# Mutating a minibinder against a Bacillaceae LemA domain protein

The target was a LemA domain protein from Bacillaceae.

Target sequence: MENQKEKLARINMLAQDIVQTLLQEAFFNKDSHLRDSVEHLANTVAALTKIQLEEDQNVTDTLRYSVSKMRIARNAVHAEYLKKEKETQELA

Starting binder sequence: SDDDDDESPDDRRRRLRRELRRAASALANAHAKKISIKRDLRGFGPAPLSPDEREELKDLLESIKDNIDRIRRRIRELIALLR

A model of the two together, with the target as the first chain:
């Protein structure tokens, strides 16, 4: 039980560190849909670990937030796929 | 009889301080979600939101704002009880 809470807290901290790195780093590539996908996935992991740690006071809102972030991440992955497919066709 | 009759003054104070720390953390988390959703609504993402997705985010934002107000009220209550 305590070991599970420690691991969840570590996962939450790592997820927040990923988000913070993506927001601060010199790789402000506005065309990078994968970077955006990673940010949204990490935000979702951070939110879900807070629910599992019982540190969230509105689980319904947090799950709605998480679904919205996952949809945005999925859309960004799809947009990156279409971008790469177009680039391959233009080079061929 | 309620649970407060069995709780020592020191135990009550420790519980209230723990609840206050939890509420402060919940407030910070709710603010972070608010900021993140506002960024999504500004359309700085890689793909535009559909009208349904945008409306869902607007509704969620209002729910988060209401939750923030509730947390702030709880914090004020806890501070008053700790006096």
């Amino acid at each position: 039980m305590e070991n599970q809470k420690e691991k969840l807290a570590r996962i939450n901290m790592l997820a927040q560190d990923i988000v913070q790195t993506l927001l601060q780093e010199a790789f402000f590539n506005k065309d990078s849909h994968l970077r955006d996908s990673v940010e949204h996935l990490a935000n979702t992991v951070a939110a879900l670990t807070k629910i599992q740690l019982e540190e969230d006071q509105n689980v319904t809102d947090t799950l709605r937030y998480s679904v919205s972030k996952m949809r945005i991440a999925r859309n960004a992955v799809h947009a990156e796929y279409l971008k790469k497919e177009k680039e391959t066709q233009e080079l061929a | 009889s309620d649970d407060d009759d069995d709780e020592s003054p020191d135990d009550r104070r420790r519980r209230l301080r723990r609840e206050l720390r939890r509420a402060a953390s919940a407030l910070a988390n709710a603010h972070a979600k608010k900021i993140s959703i506002k960024r999504d609504l500004r359309g700085f993402g890689p793909a535009p939101l559909s009208p349904d997705e945008r409306e869902e985010l607007k509704d969620l934002l209002e729910s988060i704002k209401d939750n923030i107000d509730r947390i702030r009220r709880r914090i004020r209550e806890l501070i008053a009880l700790l006096r």

All structures and changes in binding described here were computed predictions, not measurements.

## Trial 1: A47G

A47G left the binder about equally good in predicted binding. Binder A47, in the loop between the two helices, had made no steady contact with the target, and glycine only grazed target H33. The methyl group seemed to contribute little in this pose. The starting design remained the parent sequence, on which the next trial was built.

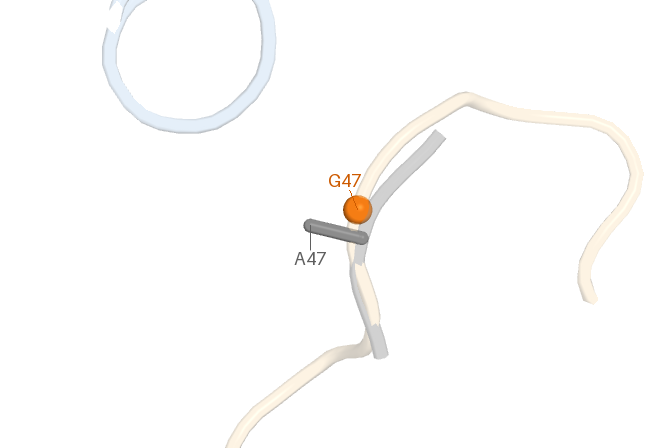
Binder mutation A47G, with the old side chain gray and the new residue orange; target residues, blue in close-ups, are too distant to appear here. The close-ups each come from a single predicted structure, whose polar contacts are dashed; a bond that most other predictions lack is treated as absent in the text.

## Trial 2: D40E

Once D40E was introduced, the predicted interaction with the target weakened. Binder D40, on helix 1, had formed a salt bridge with target K69 and rested against target I72. The mutant could not be placed reliably, so its contacts were unknown. Glutamate keeps the charge but adds a methylene, which suggested that the reach of the carboxylate mattered. D40 was retained.

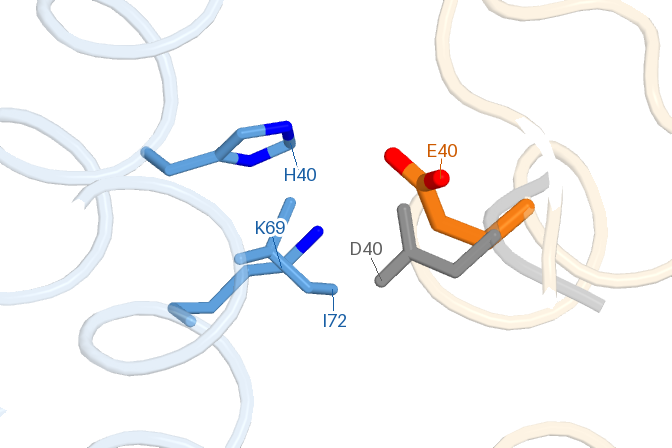
Binder mutation D40E, with target H40, K69 and I72.

## Trial 3: S36P and L57F

Per the model, S36P and L57F together probably lowered affinity by a large margin. On the binder, S36 of helix 1 had hydrogen-bonded to target K69, while L57 of helix 2 had only brushed target S68. No dependable complex emerged. Proline removes the hydroxyl and tends to disrupt helices, a plausible cause, but the bulkier phenylalanine could also have contributed. Both were discarded.

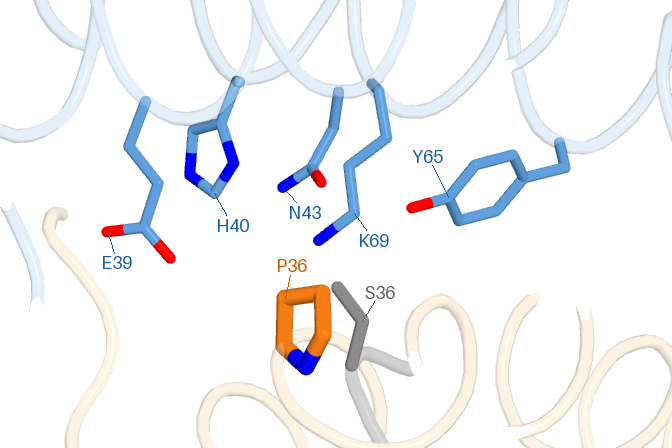
Binder mutation S36P, with target E39, H40, N43, Y65 and K69.

## Trial 4: D40A and E56S

D40A with E56S left the design a weaker binder in the prediction. Binder D40 had paired with target K69, and binder E56, on helix 2, with target R71. The new binding geometry was uncertain, but neither replacement could form a salt bridge. These basic target residues appeared to favor acidic partners, although the cost of each mutation could not be separated. Neither was kept.

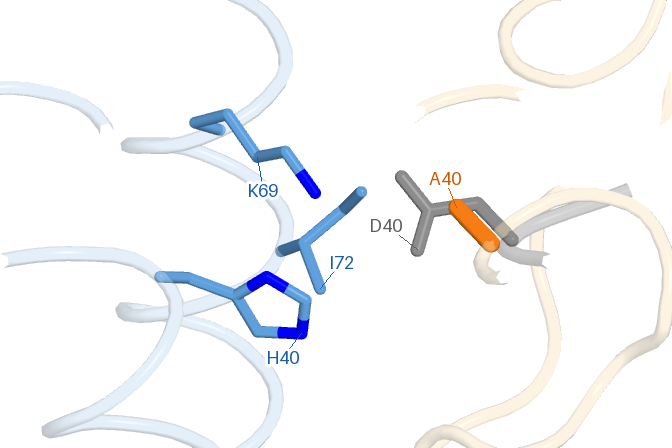
Binder mutation D40A, with target H40, K69 and I72.

## Trial 5: K33I and R39Q

Once K33I and R39Q were introduced on helix 1, the modelled interaction persisted at about the same strength. Binder K33 had formed a salt bridge with target D56 and lain against target T62 and Y65; isoleucine kept only the Y65 contact. Binder R39 had paired with target E39, which glutamine hardly reached.

Elsewhere, binder S25 gained a hydrogen bond to target E55, and binder N29 settled against target K50. Either these gains offset the losses or the salt bridges had been worth little. The parent sequence stayed unchanged.

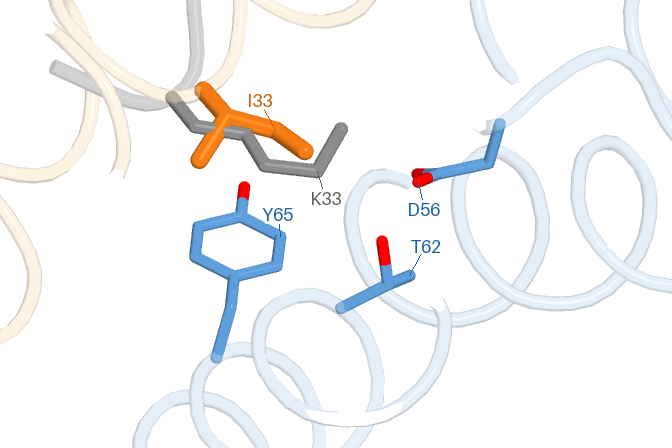
Binder mutation K33I, with target D56, T62 and Y65.

## Trial 6: L60W

Per the model, L60W probably lowered affinity sharply. Binder L60, on helix 2, had nestled among target D61, R64 and Y65, where a leucine can cover the aromatic ring and the nonpolar parts of the charged side chains. The tryptophan variant gave no trustworthy pose. Its indole was likely too large for that space, and L60 stayed.

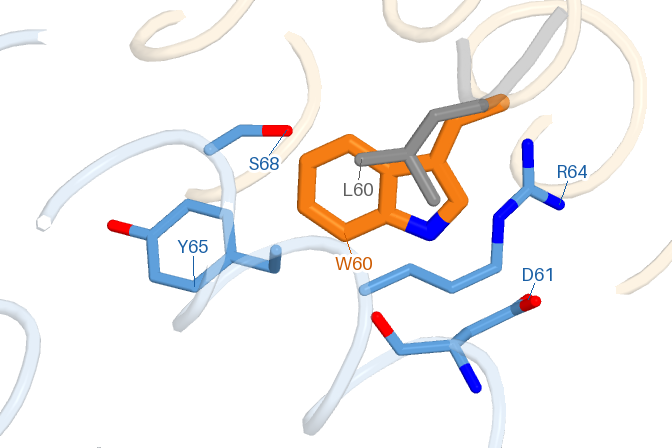
Binder mutation L60W, laid onto the earlier design's pose, with target D61, R64, Y65 and S68.

## Trial 7: S36G and N67R

S36G with N67R left a binder predicted to be weaker. Binder S36 had hydrogen-bonded to target K69, and binder N67, on helix 2, had lightly touched target N58 and D61. Arginine might have paired with D61, but the complex was too uncertain to tell. Glycine lacks the hydroxyl and destabilizes helices, while arginine needs more room, so either could have been responsible. Both were dropped.

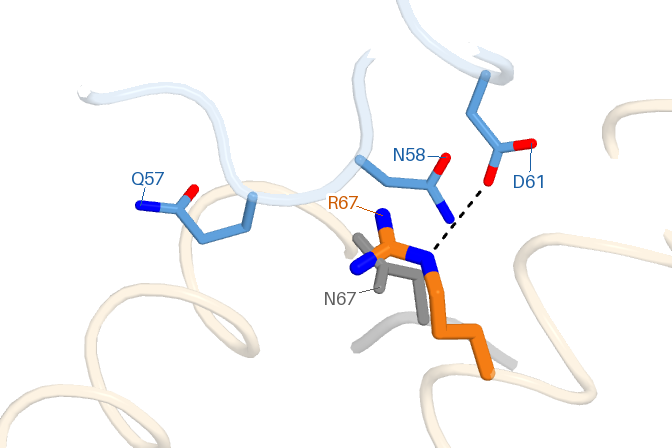
Binder mutation N67R, with target Q57, N58 and D61.

## Trial 8: D11G and P48A

Once D11G and P48A were introduced, the computed interaction strengthened. Binder position 11, on helix 1, had no lasting target contact before or after. In the binder's loop, P48 had also lacked one, but the backbones of A48 and A47 now hydrogen-bonded to target N75. Binder A47 also met target A76, and binder P46 traded its contact with target D36 for target A79.

Replacing proline frees a backbone NH and relaxes the chain, which may have let the loop settle onto the target helix. The contacts pointed toward P48A, but it was not tested alone. Both mutations entered the parent sequence.

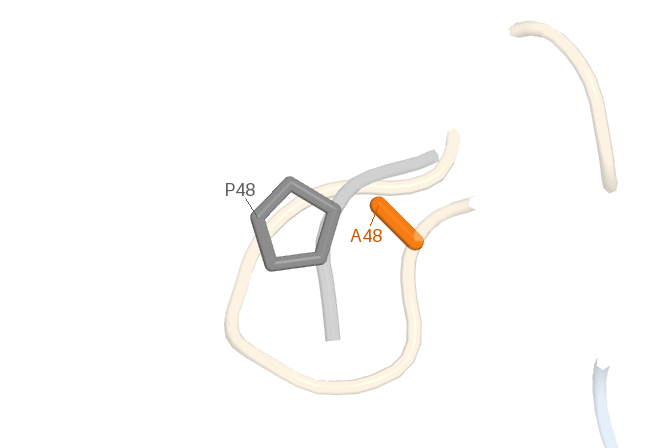
Binder mutation P48A, with no target residue near enough to be drawn.

## Trial 9: K33Q

Per the model, K33Q probably boosted affinity greatly. Binder position 33 gave up its salt bridge with target D56, while the glutamine hydrogen-bonded to target Q57 and T62 and stayed against target Y65. Further contacts appeared along helix 1: binder A30 met target Q57, binder S36 met target Y65, and binder D40 hydrogen-bonded to target H40.

A neutral amide can both donate and accept hydrogen bonds, and this shorter side chain apparently let the helix seat more closely. K33Q was carried into the parent sequence.

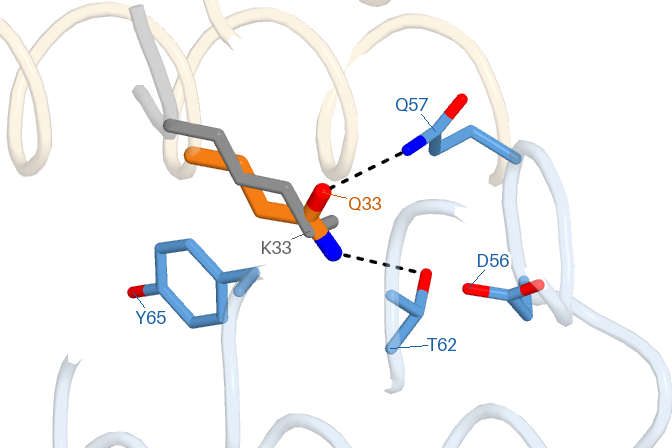
Binder mutation K33Q, with target D56, Q57, T62 and Y65.

## Trial 10: Q33H and L60Q

Q33H with L60Q left the binder far weaker in predicted binding, and without a reliable placement on the target. Histidine's rigid ring may have been unable to reproduce the hydrogen bonds from binder Q33 to target Q57 and T62. Glutamine at binder position 60 put a polar group where leucine had covered target D61, R64 and Y65. The effects could not be separated, and neither mutation was kept.

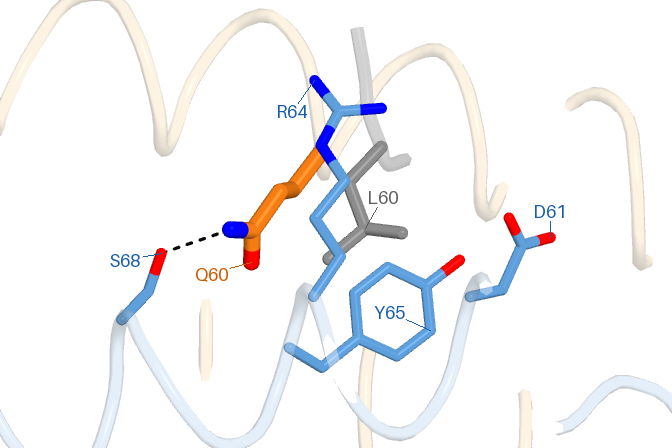
Binder mutation L60Q, with target D61, R64, Y65 and S68.

## Trial 11: Q33R and L60G

Once Q33R and L60G were introduced, the predicted interaction weakened severely. Binder Q33 and L60 had both leaned on target Y65, from different helices. Arginine replaced the amide with a longer, charged group, while glycine removed the leucine side chain and probably loosened helix 2. With no credible pose, this trial alone could not apportion the loss. The parent sequence was retained.

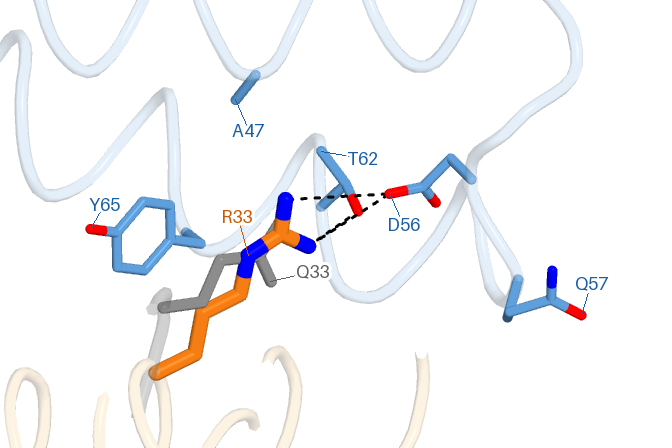
Binder mutation Q33R, with target A47, D56, Q57, T62 and Y65.

## Trial 12: N29E

Per the model, N29E probably lowered affinity steeply. Binder N29, on helix 1, had touched target K50 and hydrogen-bonded to the backbone of target E55. Glutamate gained a salt bridge with K50, but lost the backbone bond and brought its negative charge close to target D56.

Binder A30 and Q33 lost their hold on target Q57, and binder D40 lost its bond to target H40. Repulsion may have shifted helix 1, at a cost that even another new salt bridge, from binder E53 to target R74, did not repay. N29 stayed.

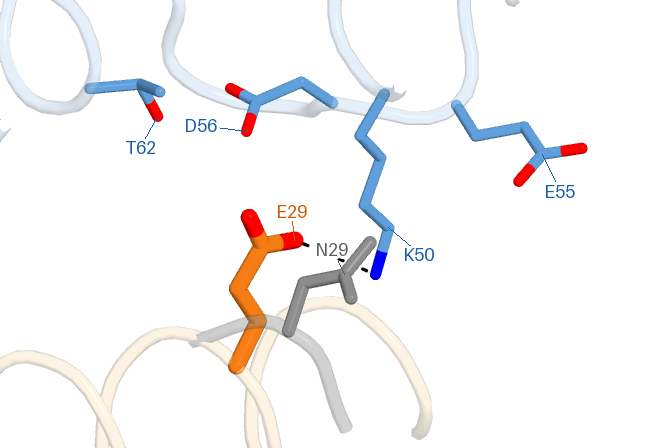
Binder mutation N29E, with target K50, E55, D56 and T62.

## Trial 13: A26S and S36L

A26S with S36L left a much weaker binder, as modelled. Binder A26, on helix 1, had only skimmed target E55, D56 and Q57, whereas serine lay against Q57 and hydrogen-bonded to its backbone. Leucine at binder position 36 still touched target Y65 but lost the hydrogen bond to target K69.

Although binder N67 gained contact with target N58, the links from binder A30 and Q33 to target Q57 disappeared, as did that from binder D40 to target H40. Either larger side chain could have displaced the helix, and both were rejected.

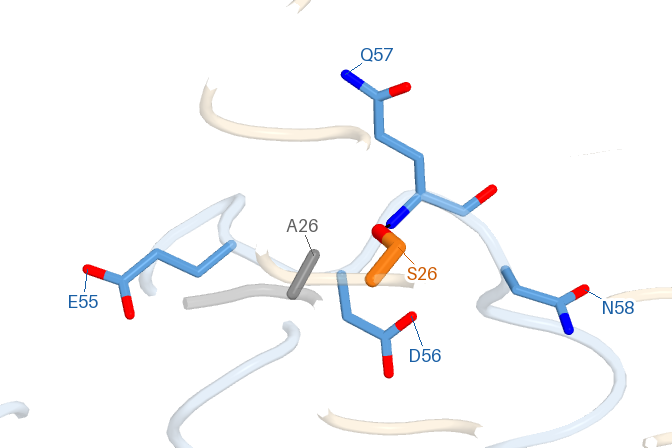
Binder mutation A26S, with target E55, D56, Q57 and N58.

## Trial 14: I71T

Once I71T was introduced, the computed interaction weakened. Binder I71, on helix 2, had pressed against target Q57, while the smaller, more polar threonine made no stable contact. Binder A30, Q33 and N67 also lost their packing or hydrogen bonds with Q57. Isoleucine therefore seemed to hold this target loop residue in place for its other partners, and it was retained.

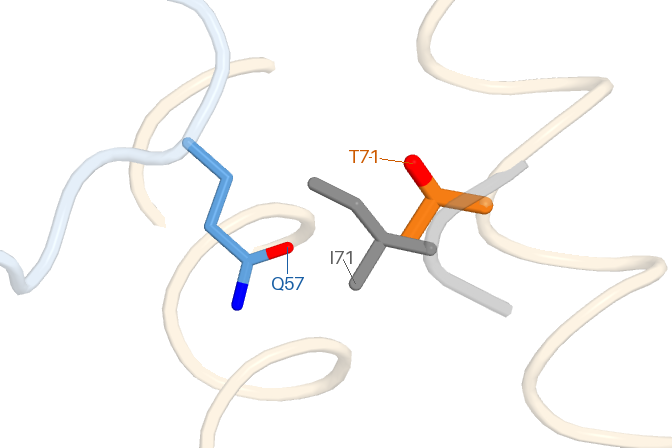
Binder mutation I71T, with target Q57.

## Trial 15: P46E

Per the model, P46E probably lowered affinity. Binder P46 had rested on target A79, a small nonpolar surface suited to the proline ring, and glutamate found no steady partner. Neighboring binder A47 lost its backbone bond and packing with target N75, and binder D40 lost its bond to target H40, although binder S25 gained one to target E55. Proline here likely helped shape the loop, and it stayed.

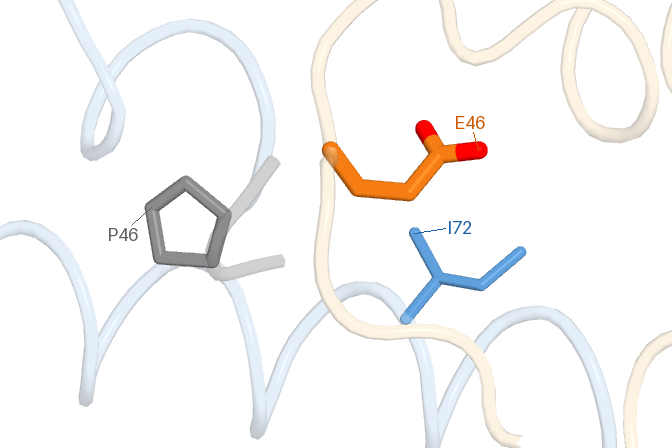
Binder mutation P46E, with the old binder laid onto the new pose and target I72 drawn.

## Trial 16: Q33R

Q33R alone left the binder far weaker in predicted affinity. Arginine restored the salt bridge with target D56 and kept contact with target T62 and Y65, but lost the hydrogen bond to target Q57. The contacts that had arrived with glutamine also vanished: binder A30 with target Q57, binder S36 with target Y65, and binder D40 with target H40.

Like lysine, arginine seemed too long to let helix 1 seat closely. This variant still yielded a pose, implicating L60G in the lack of one in trial 11. Q33 was kept.

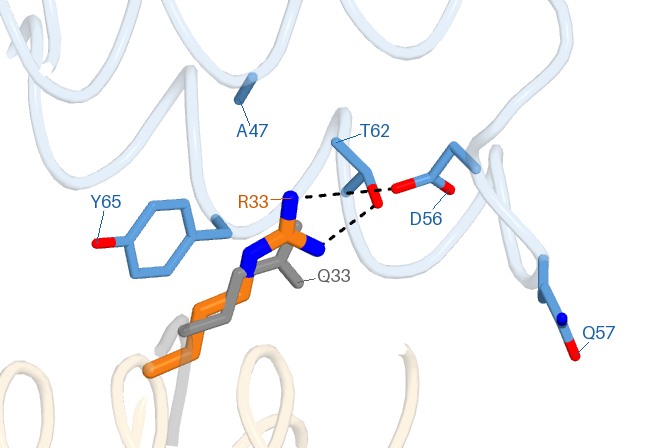
Binder mutation Q33R, with target A47, D56, Q57, T62 and Y65.

## The final design and what the target favors

The best design came from trial 9 and carried D11G, K33Q and P48A. It was predicted to bind far better than the start, with a confidently modelled interface.

Final binder sequence: SDDDDDESPDGRRRRLRRELRRAASALANAHAQKISIKRDLRGFGPAALSPDEREELKDLLESIKDNIDRIRRRIRELIALLR

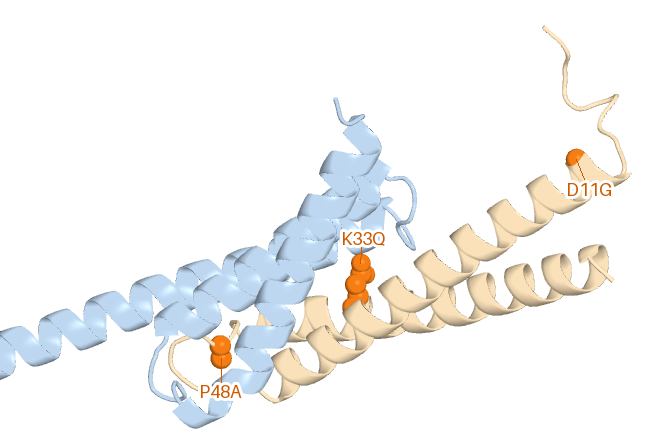
The whole final complex, with the target pale blue, the binder pale orange and side chains that differ from the start as orange spheres.

On binder helix 1, the predictions favored neutral amides at N29 and Q33, facing the target's E55–Q57 loop and T62. They also favored a short acid at binder D40 for target K69 and H40. Binder S36 and I37 lay against target Y65, although S36 was changed only in pairs and I37 was untested.

On binder helix 2, they favored medium-sized aliphatic side chains: L60 against target D61, R64 and Y65, and I71 against target Q57. Binder E53 and E56 paired with target R71, and binder S63 and N67 hydrogen-bonded to target D61, but none was tested singly. In the binder's loop, the preferred arrangement was P46 against target A79, followed by alanines whose backbones reached target N75.

The predictions disfavored long cations at binder position 33, glutamate at 29, 40 or 46, tryptophan at 60 and threonine at 71. Added salt bridges were a poor trade when they cost the packing and hydrogen bonds around target Q57.